The target is a bacterial YCII-related domain-containing protein.

Target sequence: MAQFIFTYHGGRKPESPEEGERMMQEWQHWAAGLGPALINPGNPVGITKVLTAEGPSDLPSPHPIMGFSILEAEDMDQALQLLGGCPHFQLGGTLEISEMMEMPS

Starting minibinder sequence: SEVDEDIREALRLLKKVPKKMDPDVVFAPMPNIAGSIQIIKIAKTDEELEQTARKAYGFMKGRGDLEDPDVRELLEVLERLIRKLERERR

All structures and binding effects here are computed, not measured, and may be mistaken.

Is binding predicted to be tighter or looser after K55I, in the binder's third helix?

Result: Tighter. K55 hydrogen-bonds to target N43, whereas isoleucine lies against target P41, a nonpolar ring that probably suits it. Binder T52 also reaches P41, binder D24 meets target K13, and binder N32 gains a hydrogen bond to the backbone of target G42. This design becomes the parent, on which further mutations are made.

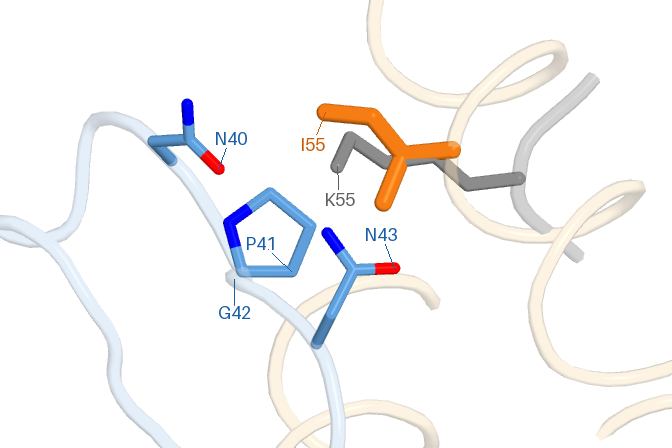
K55I beside target P41 and N43, with the old side chain gray, the new one orange and target residues blue. Each close-up shows one of several predicted models, with close polar atoms joined by dashes; the text follows the consensus of the predictions, so the two can differ.

Is the pair N32G and I39A, in the binder's second helix, expected to be affinity-enhancing, affinity-reducing or affinity-neutral?

Result: Strongly affinity-reducing. In the parent, N32 hydrogen-bonds to the backbone of target P41, G42 and F68, while binder I39 covers the target loop from L38 to P41. The mutant cannot be placed reliably on the target. Both mutations strip away contacting atoms, so either could be responsible.

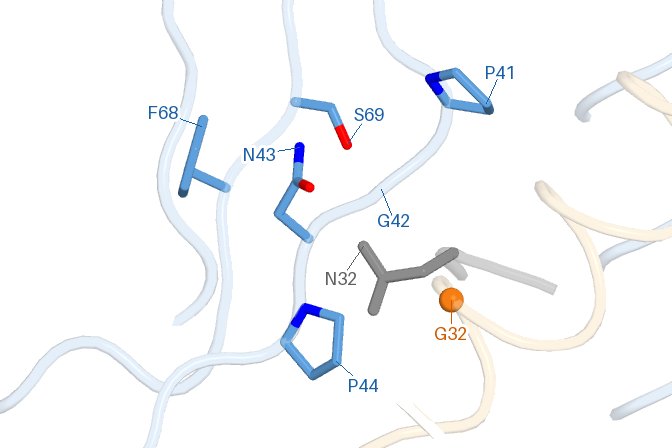
N32G with target P41, G42 and F68.

Would I55W likely compromise the binder's hold on the target?

Result: Yes, and the predicted loss is large. Tryptophan hydrogen-bonds to target N43 but gives up target P41, and binder I39, T52 and F59 lose touch with target L38, P41 and P44, respectively. The bulky ring seems to unsettle its neighbours, and the parent keeps I55.

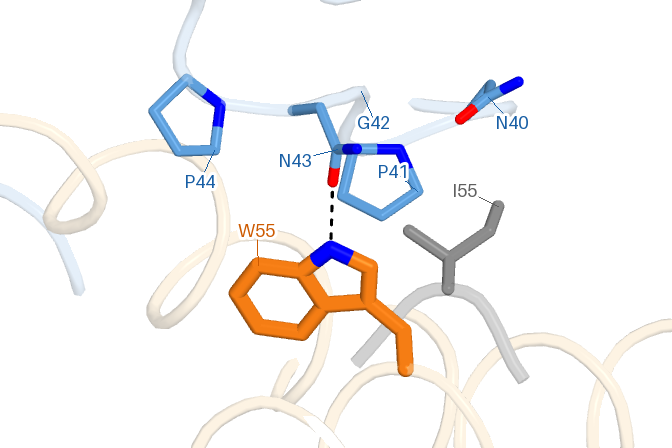
I55W beside the target loop from N40 to P44.

Does A34G, in the second helix, make this a better binder?

Result: No, it is predicted to be a much worse one. The alanine methyl rests against W27 and Q28 on a target helix. The glycine design yields no trustworthy arrangement, but losing that methyl and making the helix more flexible are both plausible costs.

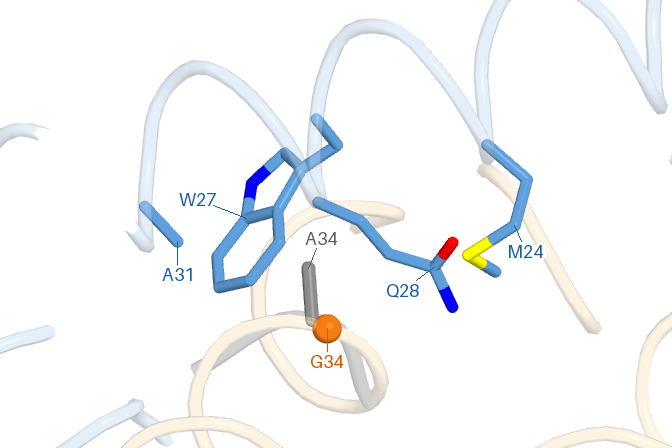
A34G with target W27 and Q28.

Tighter or looser binding after K15Y, in the binder's first helix, together with A34V?

Result: Far looser, by prediction. Binder K15 only grazes target Q28, while A34 sits snugly against target W27 and Q28. Branched valine may crowd that spot, but the mutant's position is uncertain and the tyrosine could share the blame.

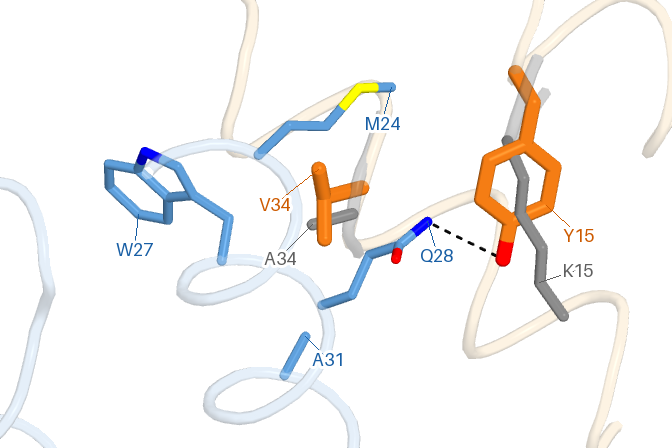
A34V and K15Y with target M24, W27, Q28 and A31.

Does F27Y, in the binder's second helix, count as affinity-enhancing, affinity-reducing or affinity-neutral?

Result: Affinity-reducing, as modelled. Phenylalanine lies along the target loop from G11 to P14 and touches target L91. Tyrosine keeps K13 and P14 and meets target M66, but loses G11, R12 and L91. The added hydroxyl probably forces the ring into a poorer fit.

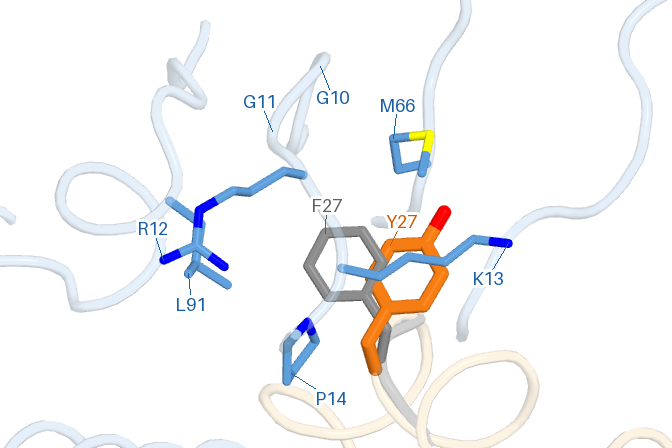
F27Y with target G11 to P14, M66 and L91.

Would N32A alone be likely to weaken the binder's hold?

Result: Yes, the computed hold is much weaker. Alanine still touches target G42, but the hydrogen bonds to the backbone of target P41, G42 and F68 vanish, as does contact with N43 and P44. The asparagine amide appears to anchor this region in a way a methyl cannot.

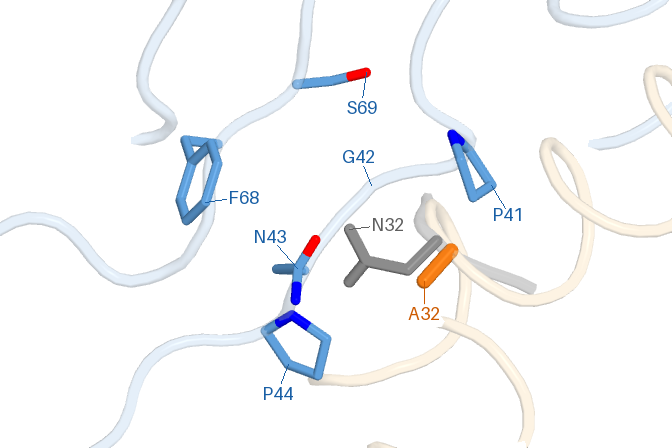
N32A with target P41 to P44 and F68.

Do A34F and I39M together improve the binder?

Result: No, predicted binding is far worse. Phenylalanine puts a large ring where alanine meets target W27 and Q28, and flexible methionine replaces the branched side chain lying along target L38 to P41. Crowding at binder position 34 is plausible, but no dependable complex emerges and the two effects cannot be separated.

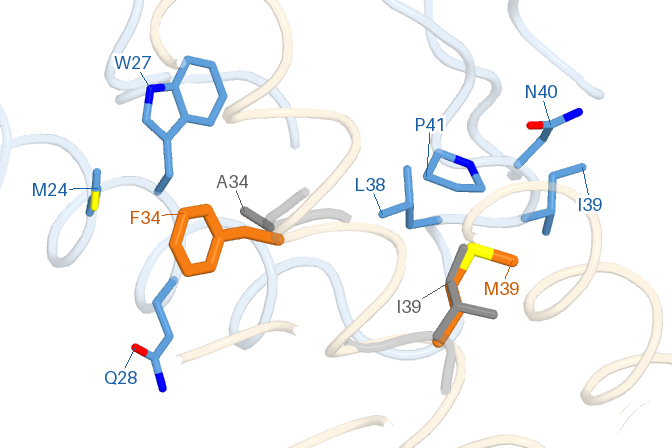
I39M and A34F with target W27, Q28 and L38 to P41.

Tighter or looser binding after P29L, in the binder's second helix, and E48Q, in its third?

Result: Tighter, by prediction. Leucine touches target P44, as proline does. E48 has no lasting target contact, while Q48 brushes target L38 and I39. A larger nonpolar side chain or the removal of a charge might help, though neither mutation can be credited alone. Binder M30 loses target G20 and binder N32 loses target P44, so the contacts do not clearly explain the gain. Both mutations join the parent.

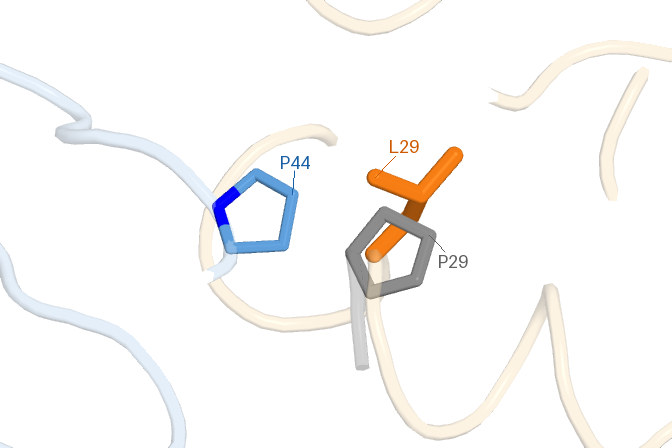
P29L beside target P44.

How would you categorise P31I with N32D in the binder: affinity-enhancing, affinity-reducing or affinity-neutral?

Result: Strongly affinity-reducing, as computed. Isoleucine keeps proline's contacts with target Y8 and W27. Aspartate touches target N43 and P44 but loses the hydrogen bonds to the P41 and G42 backbone, and binder F27 slips off target G11 and H88. Charged aspartate lacks asparagine's hydrogen-bond donor, which may matter, although both mutations could contribute.

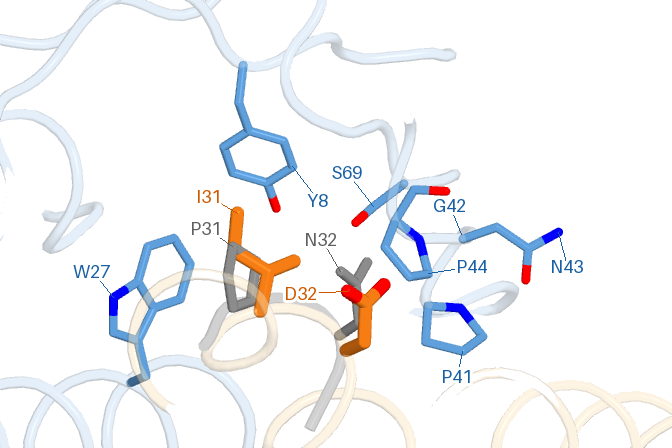
N32D and P31I with target Y8, W27 and P41 to P44.

Would E88R, in the binder's fourth helix, likely compromise its hold?

Result: Unlikely; the predicted hold stays about the same. Neither glutamate nor arginine makes lasting contact with the target, which probably explains why reversing the charge matters so little. The parent keeps E88.

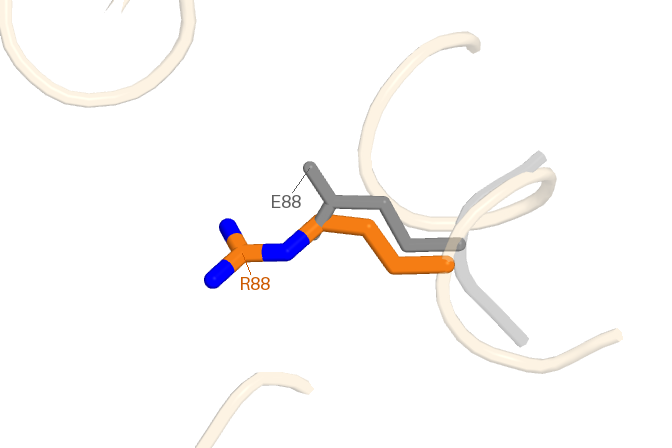
E88R, with no target residue close enough to be drawn.

Does F59T, in the third helix, make for a better binder?

Result: No, a far worse one in the predictions. Threonine still touches target P44, but binder L29 loses that residue, and binder N32 loses both its contact with target G42 and its hydrogen bond to the target P41 backbone. The aromatic ring may brace this whole patch.

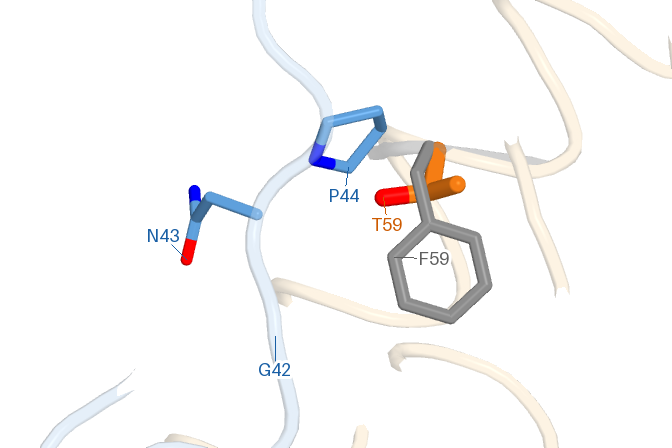
F59T with target G42, N43 and P44.

Tighter or looser binding when N32A is combined with Q38F in the binder's second helix?

Result: Much looser, as modelled. Alanine again gives up the hydrogen bonds to the target backbone. Phenylalanine keeps glutamine's contacts with target A31 and A32 and adds G35, and binder M30 regains target G20. However, binder F27 loses target H88, and binder I39 loses target I39 and N40. The added contacts apparently cannot offset the losses.

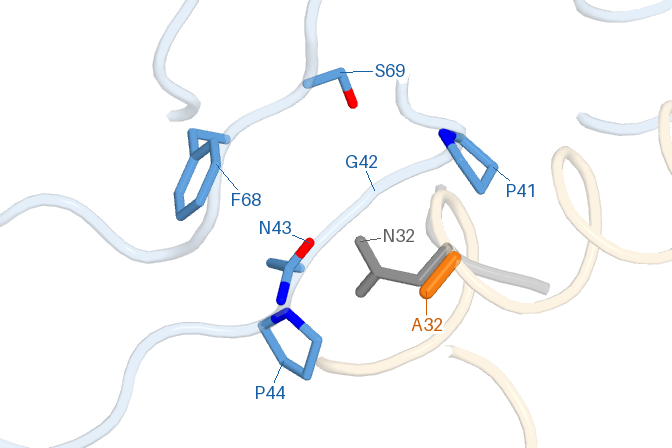
N32A with target P41, G42 and N43.

Is A34I in the binder expected to enhance affinity, reduce it or leave it unchanged?

Result: To reduce it greatly. Isoleucine still meets target W27 and Q28, and binder S36 now reaches target P41, but binder F27 loses target G11, M66 and H88. The extra bulk may shift the helix. Given that glycine also fares badly, the site seems sized for alanine.

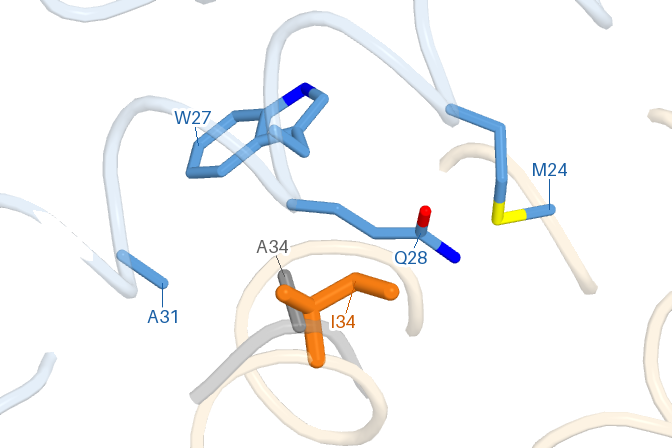
A34I with target M24, W27, Q28 and A31.

Would N32A by itself likely compromise the hold now that the parent carries L29 and Q48?

Result: Yes, the hold is predicted to weaken. Alanine touches target G42 and P44 without asparagine's hydrogen bonds, and binder I39 parts from target I39. The drop is milder than when Q38F accompanies it, suggesting that Q38F adds a cost in that pairing.

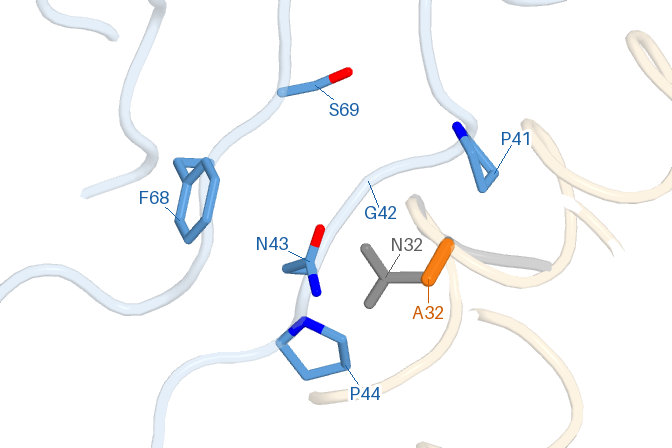
N32A with target G42, P44 and F68.

Does I39K make this binder a better one?

Result: No, it is computed to be much worse. Binder I39 spans target L38, I39, N40 and P41. Lysine keeps P41 and hydrogen-bonds to the L38 backbone but covers less of the loop, while binder N32 and T52 lose their close fit against target G42 and P41, respectively. A new polar bond seems a poor trade for broad nonpolar contact.

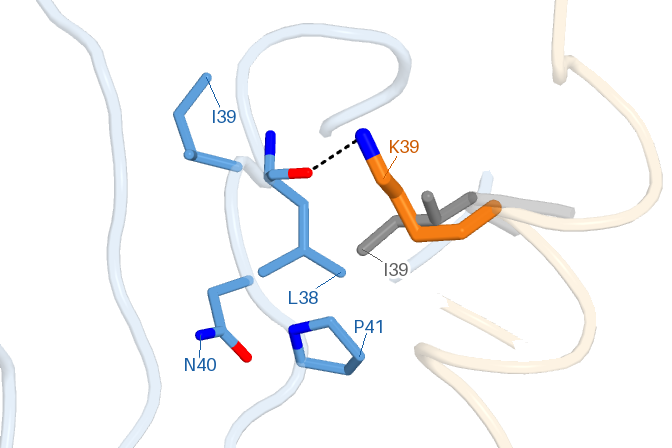
I39K beside target L38 to P41.

Tighter or looser binding after V26L, in the binder's second helix?

Result: Tighter, by prediction. Valine only skims target G20, whereas the longer leucine settles against it. Glycine's lack of a side chain leaves room on the target helix, which leucine probably fills. L26 is carried into the parent.

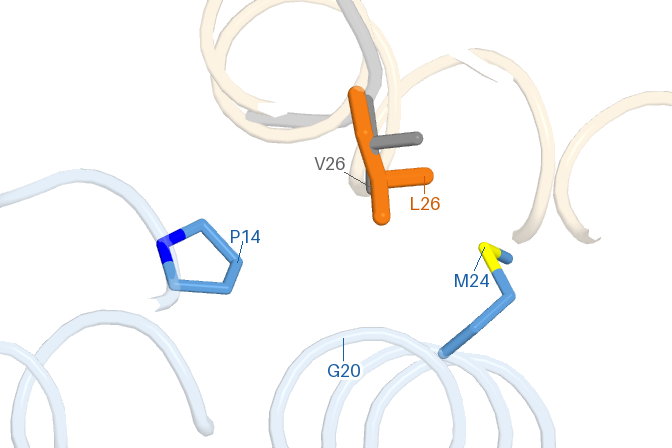
V26L with target P14, G20 and M24.

Is the binder mutation P31I on its own affinity-enhancing, affinity-reducing or affinity-neutral?

Result: Affinity-reducing, as modelled. Isoleucine keeps target Y8 and W27 and adds P44 and G67, and binder L26, N32 and F59 also gain contacts. Yet binder L29 loses target P44, binder M30 loses target M23, and N32 loses its hydrogen bond to the target P41 backbone. Compact, rigid proline may position its neighbours better.

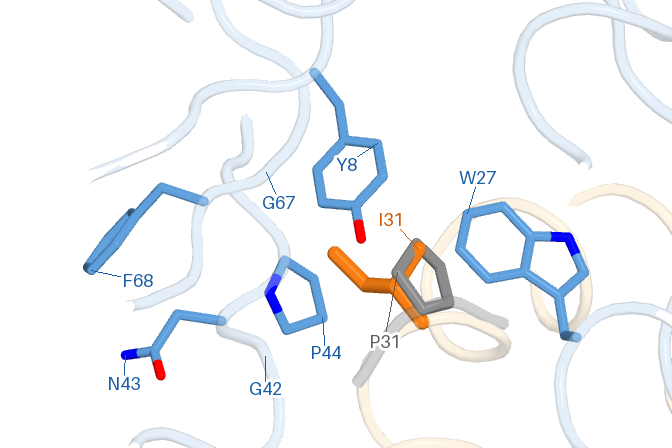
P31I with target Y8, W27, P44 and G67.

Would I33L, in the second helix, likely loosen the binder's hold?

Result: Unlikely; the expected hold is about the same. Isoleucine rests against target M24, while leucine makes only glancing contact, so the exact fit here seems to matter little. The parent keeps I33.

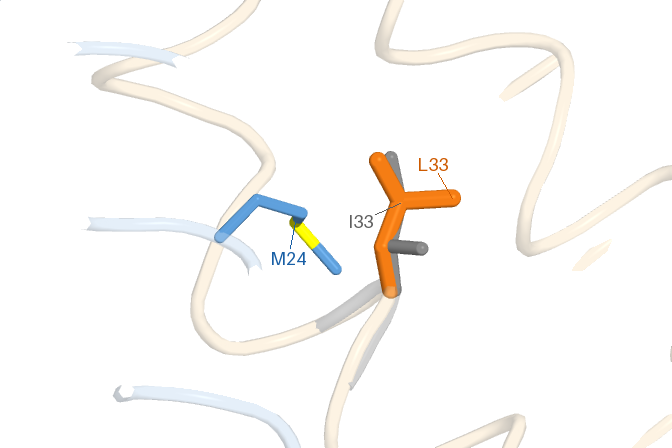
I33L beside target M24.

The best design overall carries V26L, P29L, E48Q and K55I. It is predicted to bind far better than the start, with a confidently modelled interface.

Final sequence: SEVDEDIREALRLLKKVPKKMDPDVLFALMPNIAGSIQIIKIAKTDEQLEQTARIAYGFMKGRGDLEDPDVRELLEVLERLIRKLERERR

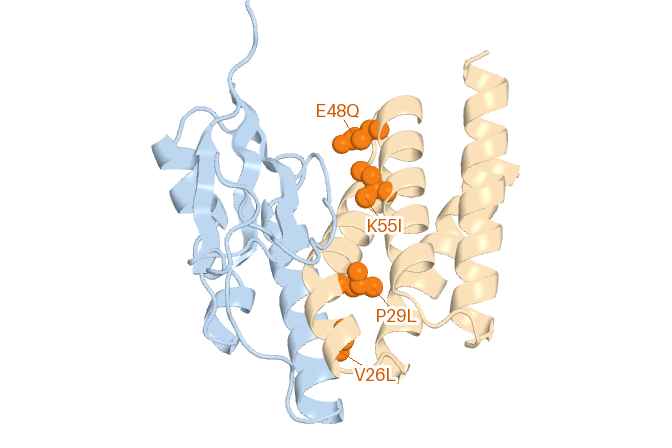
The final complex, with the target pale blue, the binder pale orange and side chains that differ from the start as orange spheres.

What does this target want from a binder?

The predictions favour an interface carried by the binder's second helix. At its centre, N32 offers an amide to the backbone of target P41, G42 and F68, while compact P31 and A34 fit against target W27. Binder F27 supplies a plain aromatic ring beside target G11 to P14, and leucine suits position 26, opposite target G20.

Along the target loop from L38 to P44, they favour nonpolar binder side chains: isoleucine at 39 and 55, and phenylalanine at 59. Binder L29 and Q48 are supported only as a pair. The predictions argue against removing the amide at 32, enlarging or shrinking A34, putting isoleucine at 31, adding a hydroxyl to F27, or trading nonpolar contact for a hydrogen bond at 39 or 55.